Scientist: This site on the cupin type-2 domain-containing protein from Xanthomonas mixes acidic, basic and nonpolar side chains. How can a nanobody suit them all while paying the cost of stripping water from charged groups?

The target is: MPDATDTLDASTSVAAIAALDAPPRTQESSYPPLFAAQMGGRQKRALGEVFGLRNFGVNLTTLAPGARSALRHGHSQQDEFVYIVSGAPSLITNAGEQLLQPGMCVGFRAGDGDAHCLINRSQTVVTYLEVGDRSAGDCVTYPDDDLMLVPVADGQRAYRHKDGTPY

The starting nanobody is: EVQLVESGGGLVQPGGSLRLSCAASGFTFSNYVMSWVRQAPGKGLEWIGRILASGITFYNPSLKSLVTISRDNSKNTLYLQMNSLRAEDTATYYCATVLYDDELRQYTDYWGQGTTVTVSS

The two are predicted to dock like this:
Amino acid sequence: MPDATDTLDASTSVAAIAALDAPPRTQESSYPPLFAAQMGGRQKRALGEVFGLRNFGVNLTTLAPGARSALRHGHSQQDEFVYIVSGAPSLITNAGEQLLQPGMCVGFRAGDGDAHCLINRSQTVVTYLEVGDRSAGDCVTYPDDDLMLVPVADGQRAYRHKDGTPY
Amino acid sequence: EVQLVESGGGLVQPGGSLRLSCAASGFTFSNYVMSWVRQAPGKGLEWIGRILASGITFYNPSLKSLVTISRDNSKNTLYLQMNSLRAEDTATYYCATVLYDDELRQYTDYWGQGTTVTVSS
């Protein structure tokens, strides 16, 4: 993006906004349809994109009861960090399941292979902050699913079956 | 295919007004921040402003008094209203967006071809 600095007008605008004023992305998943159908009940607000951030993404995500953050997955090149704002999600990792509470956080170092996701097993809405970098060449593995996300031309990535064939 | 197509440019006298449009297709327009950028002949790119899907706008402070950005999400259209135009506002005007995956781990910039505004007597 030919990005002039994200300069705010001091007379009628502010440097910061309430996170809830960032528009939500409703029910949109990048997964192939079979897997996208499993992502109901989540809403994402692309906070970093409000400010034109380039090097990492910041989502504020809500999970309705029963919803999950993603398929359990791990990144080869991109770090991920999660901070729980409200509610009590369950964190699923290679080591098992851990109930989280507001104020807890977790980081997943690229390449460690610790596949993870959040599931809201509670009866209240969960809200969490998710930060992930945009390092090039990233592959995403999904241990529980016939799915992988692999680099293709021009810095794009594509979903494949584990045998490498397209969906 | 993502497409951004600007229109409404042309010749206008100093002090005049002009409204530019950007027709968007190939993506969920209402999910994304939209931007206007311009390039005067022989100059670098100059950011004009951006508008959230909600209508909240951020402007380049040097241009705020001259421009108003708006959008119509039902028509997939971005607008730039320019008033009190001066010779230095002569430029090619581009609409732009950044599309990204739901995990915000990858993005792609998209640009229109631009529409030329000439401010001259």

Colleague: We can compare replacements with the working design, the best at each point, numbering each chain sequentially. All structures and binding effects here are a prediction model's plausible guesses, not measurements.

Scientist: Changing isoleucine 56 to lysine in CDR2 and aspartate 102 to leucine in CDR3 would impair recognition. True?

Colleague: True, predicted recognition is greatly impaired. Ile56 only grazes target Asp21, whereas Asp102 forms a salt bridge with target Arg42 and a hydrogen bond with Ser30. Leucine's side chain can do neither, which may explain why no reliable pose emerges, although Lys56 could contribute.

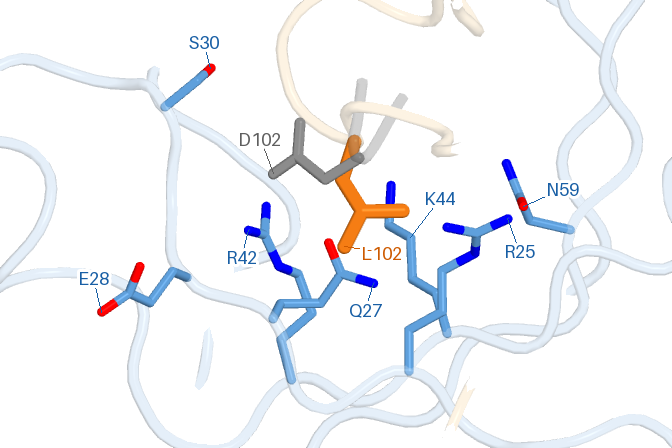
Aspartate 102 to leucine, with the old side chain gray, the new one orange, and target residues including Ser30 and Arg42 blue. In every panel, a dashed line is a polar contact in that particular model; the discussion ignores those that don't recur across predictions.

Scientist: Is binding enhanced by glutamate 103 to glycine in CDR3?

Colleague: No, it is predicted to be sharply diminished, with no dependable pose. Glu103 pairs with target Lys44, despite lying near the like-charged Glu130. Glycine removes that side chain and may also loosen the loop.

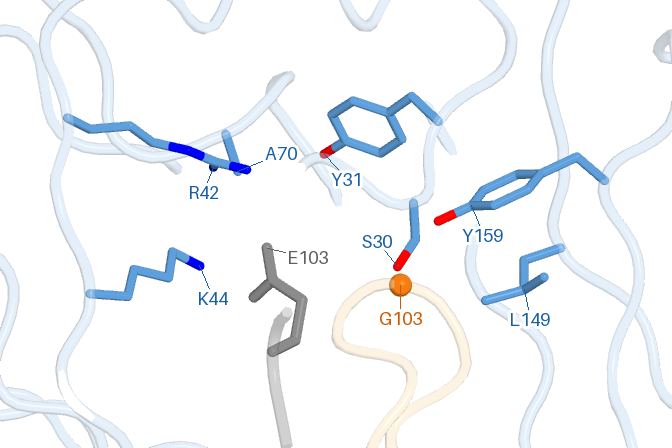
Glutamate 103 to glycine, overlaid on the earlier pose, with target Tyr31, Arg42 and Lys44.

Scientist: Is alanine 53 to glycine in CDR2 better, worse or the same?

Colleague: Far better in the prediction, and it becomes the working design. Ala53 rests against target Pro23, while glycine makes no lasting contact. Binder Phe58 gains contact with target Ala15, and Asp102 loses a backbone hydrogen bond to target Lys44. These contacts do not readily explain so large a gain.

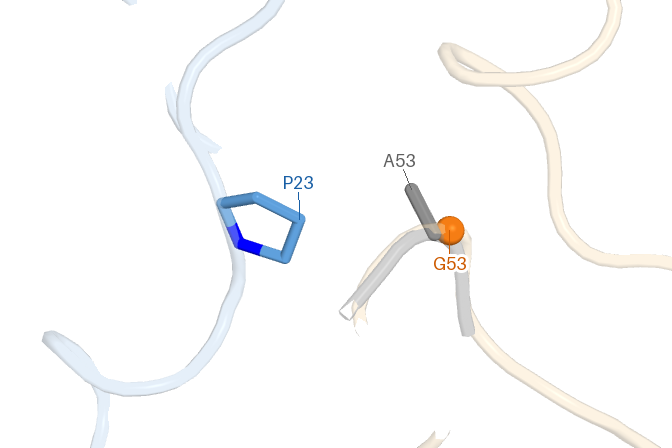
Alanine 53 to glycine beside target Pro23.

Scientist: Aspartate 102 to lysine would impair recognition. True?

Colleague: True, severe impairment is expected, and the pose becomes uncertain. A positive charge replaces the acid paired with target Arg42. Together with the leucine variant, this suggests that the position needs its carboxylate.

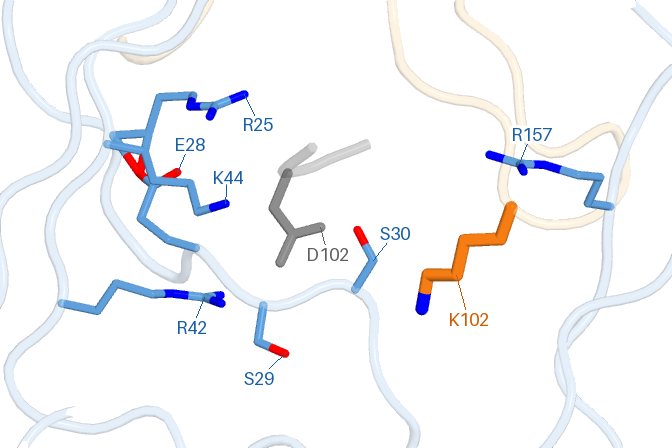
Aspartate 102 to lysine, overlaid on the earlier pose, with target Arg25, Arg42 and Lys44.

Scientist: Is binding enhanced by glutamate 103 to aspartate with arginine 105 to glycine, both in CDR3?

Colleague: No, modelled binding is diminished. Arg105 lies against target His75 and Gly132, hydrogen-bonds to Gln78 and pairs with Glu80, whereas glycine hardly reaches the target. Glu103 has only faint contacts in the working design, and Asp103 pairs with target Arg157 in a shifted pose. Losing arginine plausibly matters, but this step cannot separate the two.

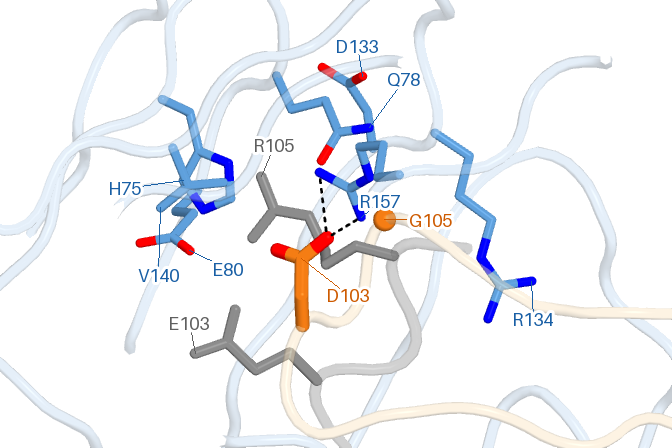
Arginine 105 to glycine and glutamate 103 to aspartate, with target Gln78, Glu80 and Arg157.

Scientist: Is arginine 50 to tryptophan in CDR2, with leucine 104 to tyrosine in CDR3, better, worse or the same?

Colleague: Far worse, as computed. Arg50 touches target Phe51, and Leu104 nestles against target Ala46, Gly57, Val58 and Asn59. Either aromatic replacement might be too bulky, but without a trustworthy pose the cause stays open.

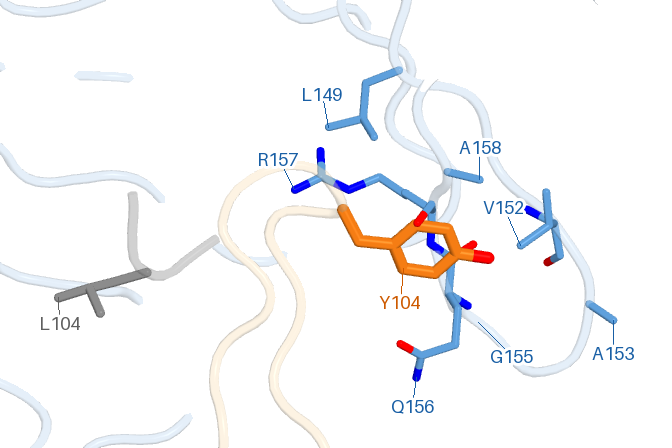
Leucine 104 to tyrosine, overlaid on the earlier pose, with target Leu149, Gln156 and Arg157.

Scientist: Glutamate 103 to aspartate with arginine 105 to histidine would impair recognition. True?

Colleague: True, predicted recognition is impaired. The pose moves, and Asp103 again pairs with target Arg157. His105 hydrogen-bonds to target His75, Gln78 and Glu80, but the Glu80 salt bridge is gone. A mostly neutral histidine may be a poor substitute for arginine, though Asp103 could also be responsible.

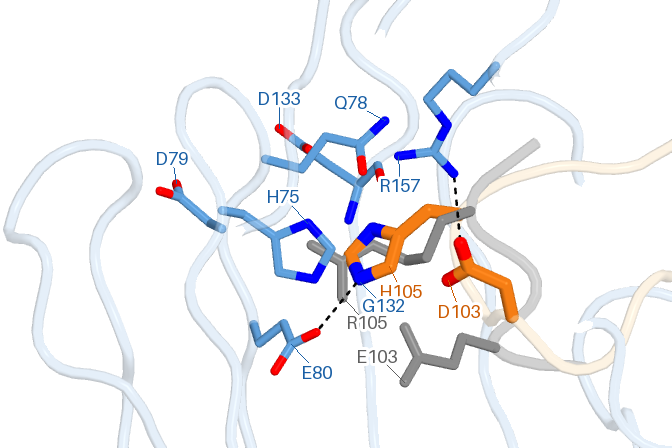
Arginine 105 to histidine and glutamate 103 to aspartate, with target His75, Gln78, Glu80 and Arg157.

Scientist: Is binding enhanced by serine 54 to arginine in CDR2?

Colleague: No, it is expected to be diminished. Ser54 sits against target Pro23, while arginine merely brushes Leu20, Asp21 and Pro23. The pose shifts, and binder Asp102 loses its packing against target Ser29. A small side chain seems to fit better here.

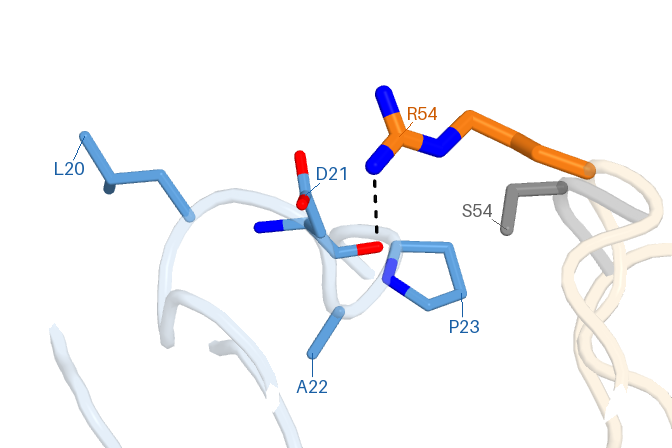
Serine 54 to arginine near target Leu20, Asp21 and Pro23.

Scientist: How about leucine 52 to phenylalanine in CDR2 with leucine 104 to histidine: better, worse or the same?

Colleague: Worse in the prediction. Phe52 keeps leucine's contact with target Val50 and adds Pro23. In the altered pose, His104 leaves the patch around target Ala46 for Leu149, Arg157 and Tyr159. That patch may not accommodate a polar ring, although neither replacement is tested alone.

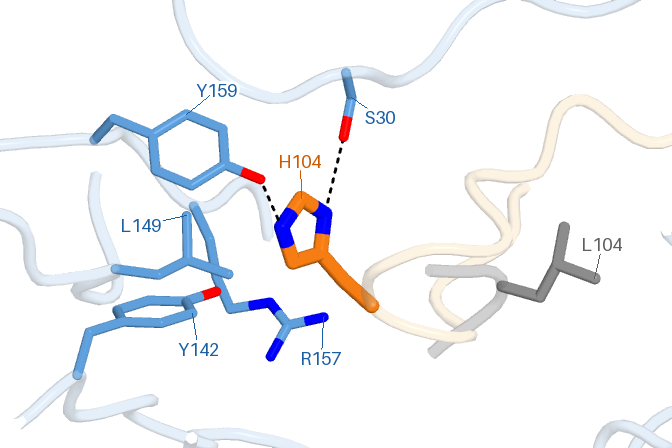
Leucine 104 to histidine, with the old binder overlaid on the new pose, beside target Leu149, Arg157 and Tyr159.

Scientist: Aspartate 109 to glycine in CDR3 would impair recognition. True?

Colleague: True, modelled recognition is greatly impaired, and no convincing pose remains. Asp109 touches target Met1 and forms a salt bridge with target Arg54. Glycine cannot supply that charge, which probably anchors this end of the loop.

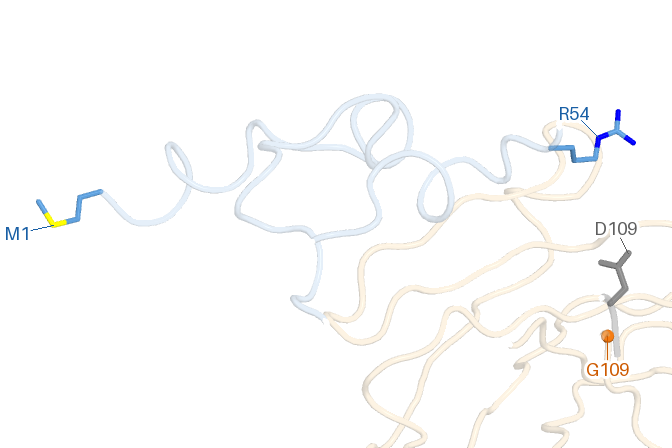
Aspartate 109 to glycine, with target Met1 and Arg54.

Scientist: Is binding enhanced by arginine 105 to tyrosine?

Colleague: No, computed binding is diminished. Tyrosine lies against target His75, Val140 and Leu149 in a shifted pose, giving up the Gln78 hydrogen bonds and Glu80 salt bridge. This lone replacement suggests that aromatic packing cannot make up for arginine's polar contacts.

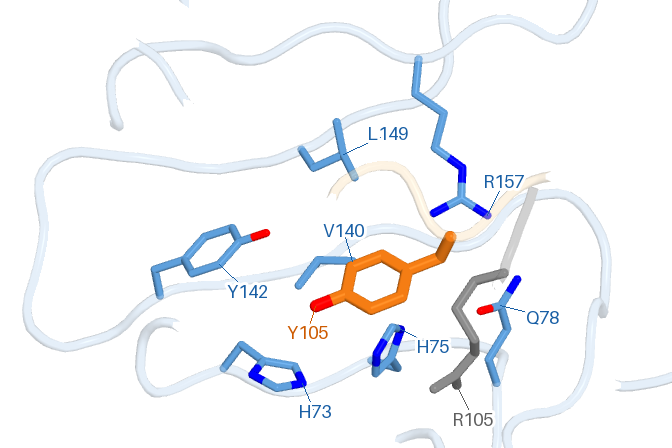
Arginine 105 to tyrosine, with target His75, Val140 and Leu149.

Scientist: Is tyrosine 107 to isoleucine in CDR3 better, worse or the same?

Colleague: Better by prediction, so Ile107 joins Gly53 in the working design. Both tyrosine and isoleucine rest against target Arg54 and Arg134, so the contacts leave the gain unexplained.

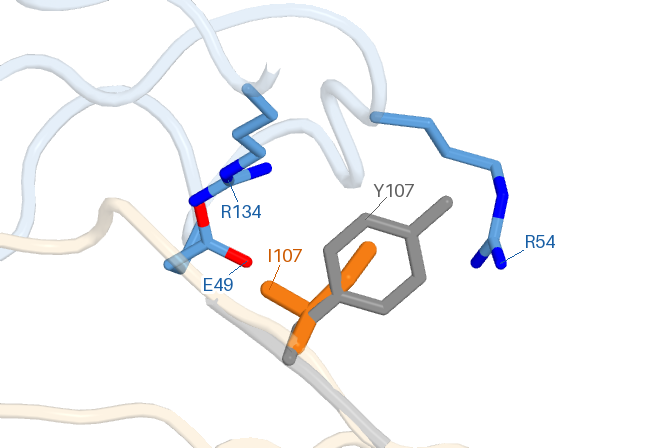
Tyrosine 107 to isoleucine beside target Arg54 and Arg134.

Scientist: Arginine 50 to glutamate with arginine 105 to tyrosine would impair recognition. True?

Colleague: True, the predicted impairment is large, with no reliable pose. Binder Arg50 hydrogen-bonds to the backbone of target Val50 and touches Phe51, while Arg105 pairs with target Glu80. Tyrosine alone is already unfavorable in the earlier working design, and reversing the charge at binder position 50 may add to the cost.

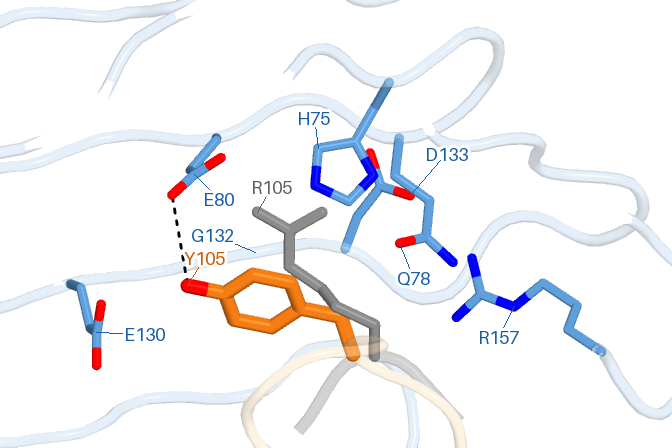
Arginine 105 to tyrosine, with target His75, Gln78 and Glu80.

Scientist: Is binding enhanced by asparagine 31 to aspartate in CDR1 with leucine 104 to alanine?

Colleague: Yes, modelled binding is enhanced, and both enter the working design. Asp31 keeps asparagine's hydrogen bonds to target Thr26, adds one to the Gln27 backbone and lies against Arg25, whose positive charge should suit an acid. Ala104 gives up leucine's packing but retains the backbone hydrogen bond to target Arg134. Binder Asp101 and Asp102 also gain salt bridges with target Arg157 and Arg25, respectively. Neither replacement can be credited separately.

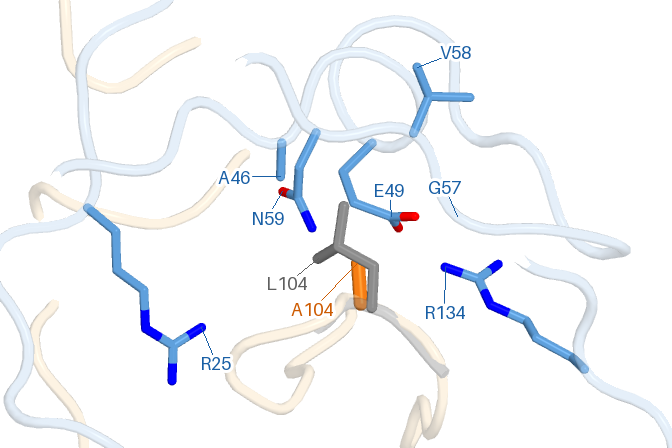
Leucine 104 to alanine, with target Ala46, Asn59 and Arg134.

Scientist: Is isoleucine 56 to leucine with aspartate 109 to methionine better, worse or the same?

Colleague: Far worse, as predicted. Ile56 rests on target Asp21, whereas leucine only skims Ile17 and Asp21. Neutral Met109 loses the salt bridge to target Arg54, and the pose moves. Given the glycine result at 109, the missing charge is the likelier cause, though Leu56 may contribute.

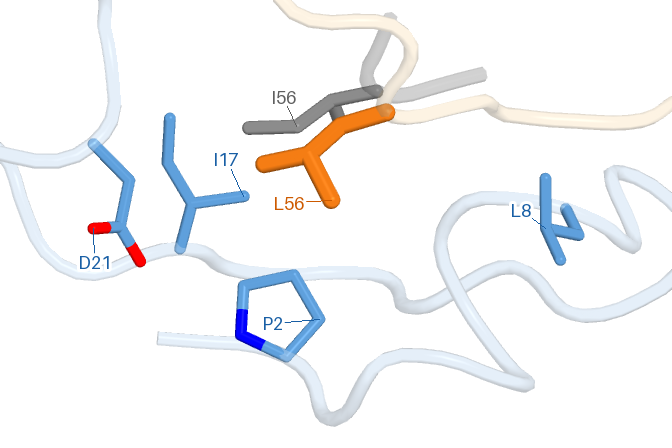
Isoleucine 56 to leucine near target Ile17 and Asp21.

Scientist: Which design comes out best overall?

Colleague: The one carrying Asp31, Gly53, Ala104 and Ile107. It is predicted to bind far better than the start, with a confidently modelled interface.

Its sequence is: EVQLVESGGGLVQPGGSLRLSCAASGFTFSDYVMSWVRQAPGKGLEWIGRILGSGITFYNPSLKSLVTISRDNSKNTLYLQMNSLRAEDTATYYCATVLYDDEARQITDYWGQGTTVTVSS

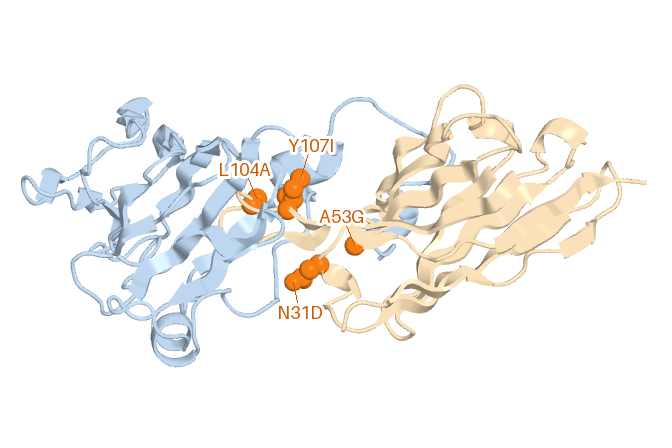
The final complex, with the target pale blue, the binder pale orange, and side chains that differ from the start as orange spheres.

Scientist: So what does this target want from a binder?

Colleague: The predictions favor a CDR3 with well-placed charges: Asp102 for target Arg25 and Arg42, Arg105 for target Glu80, and Asp109 for target Arg54. They also favor keeping Glu103, though its contacts explain this less clearly. Binder Asp101 pairs with target Arg157, and binder Leu52 and Phe58 cover target Val50, but no step isolates their roles.

Around that core, they favor small residues at binder positions 53 and 54, isoleucine at 107, and Asp31 together with Ala104. They disfavor removing or reversing the key charges. Rings at binder position 104 and replacements of Arg50 also look best avoided, although that evidence comes only from paired changes.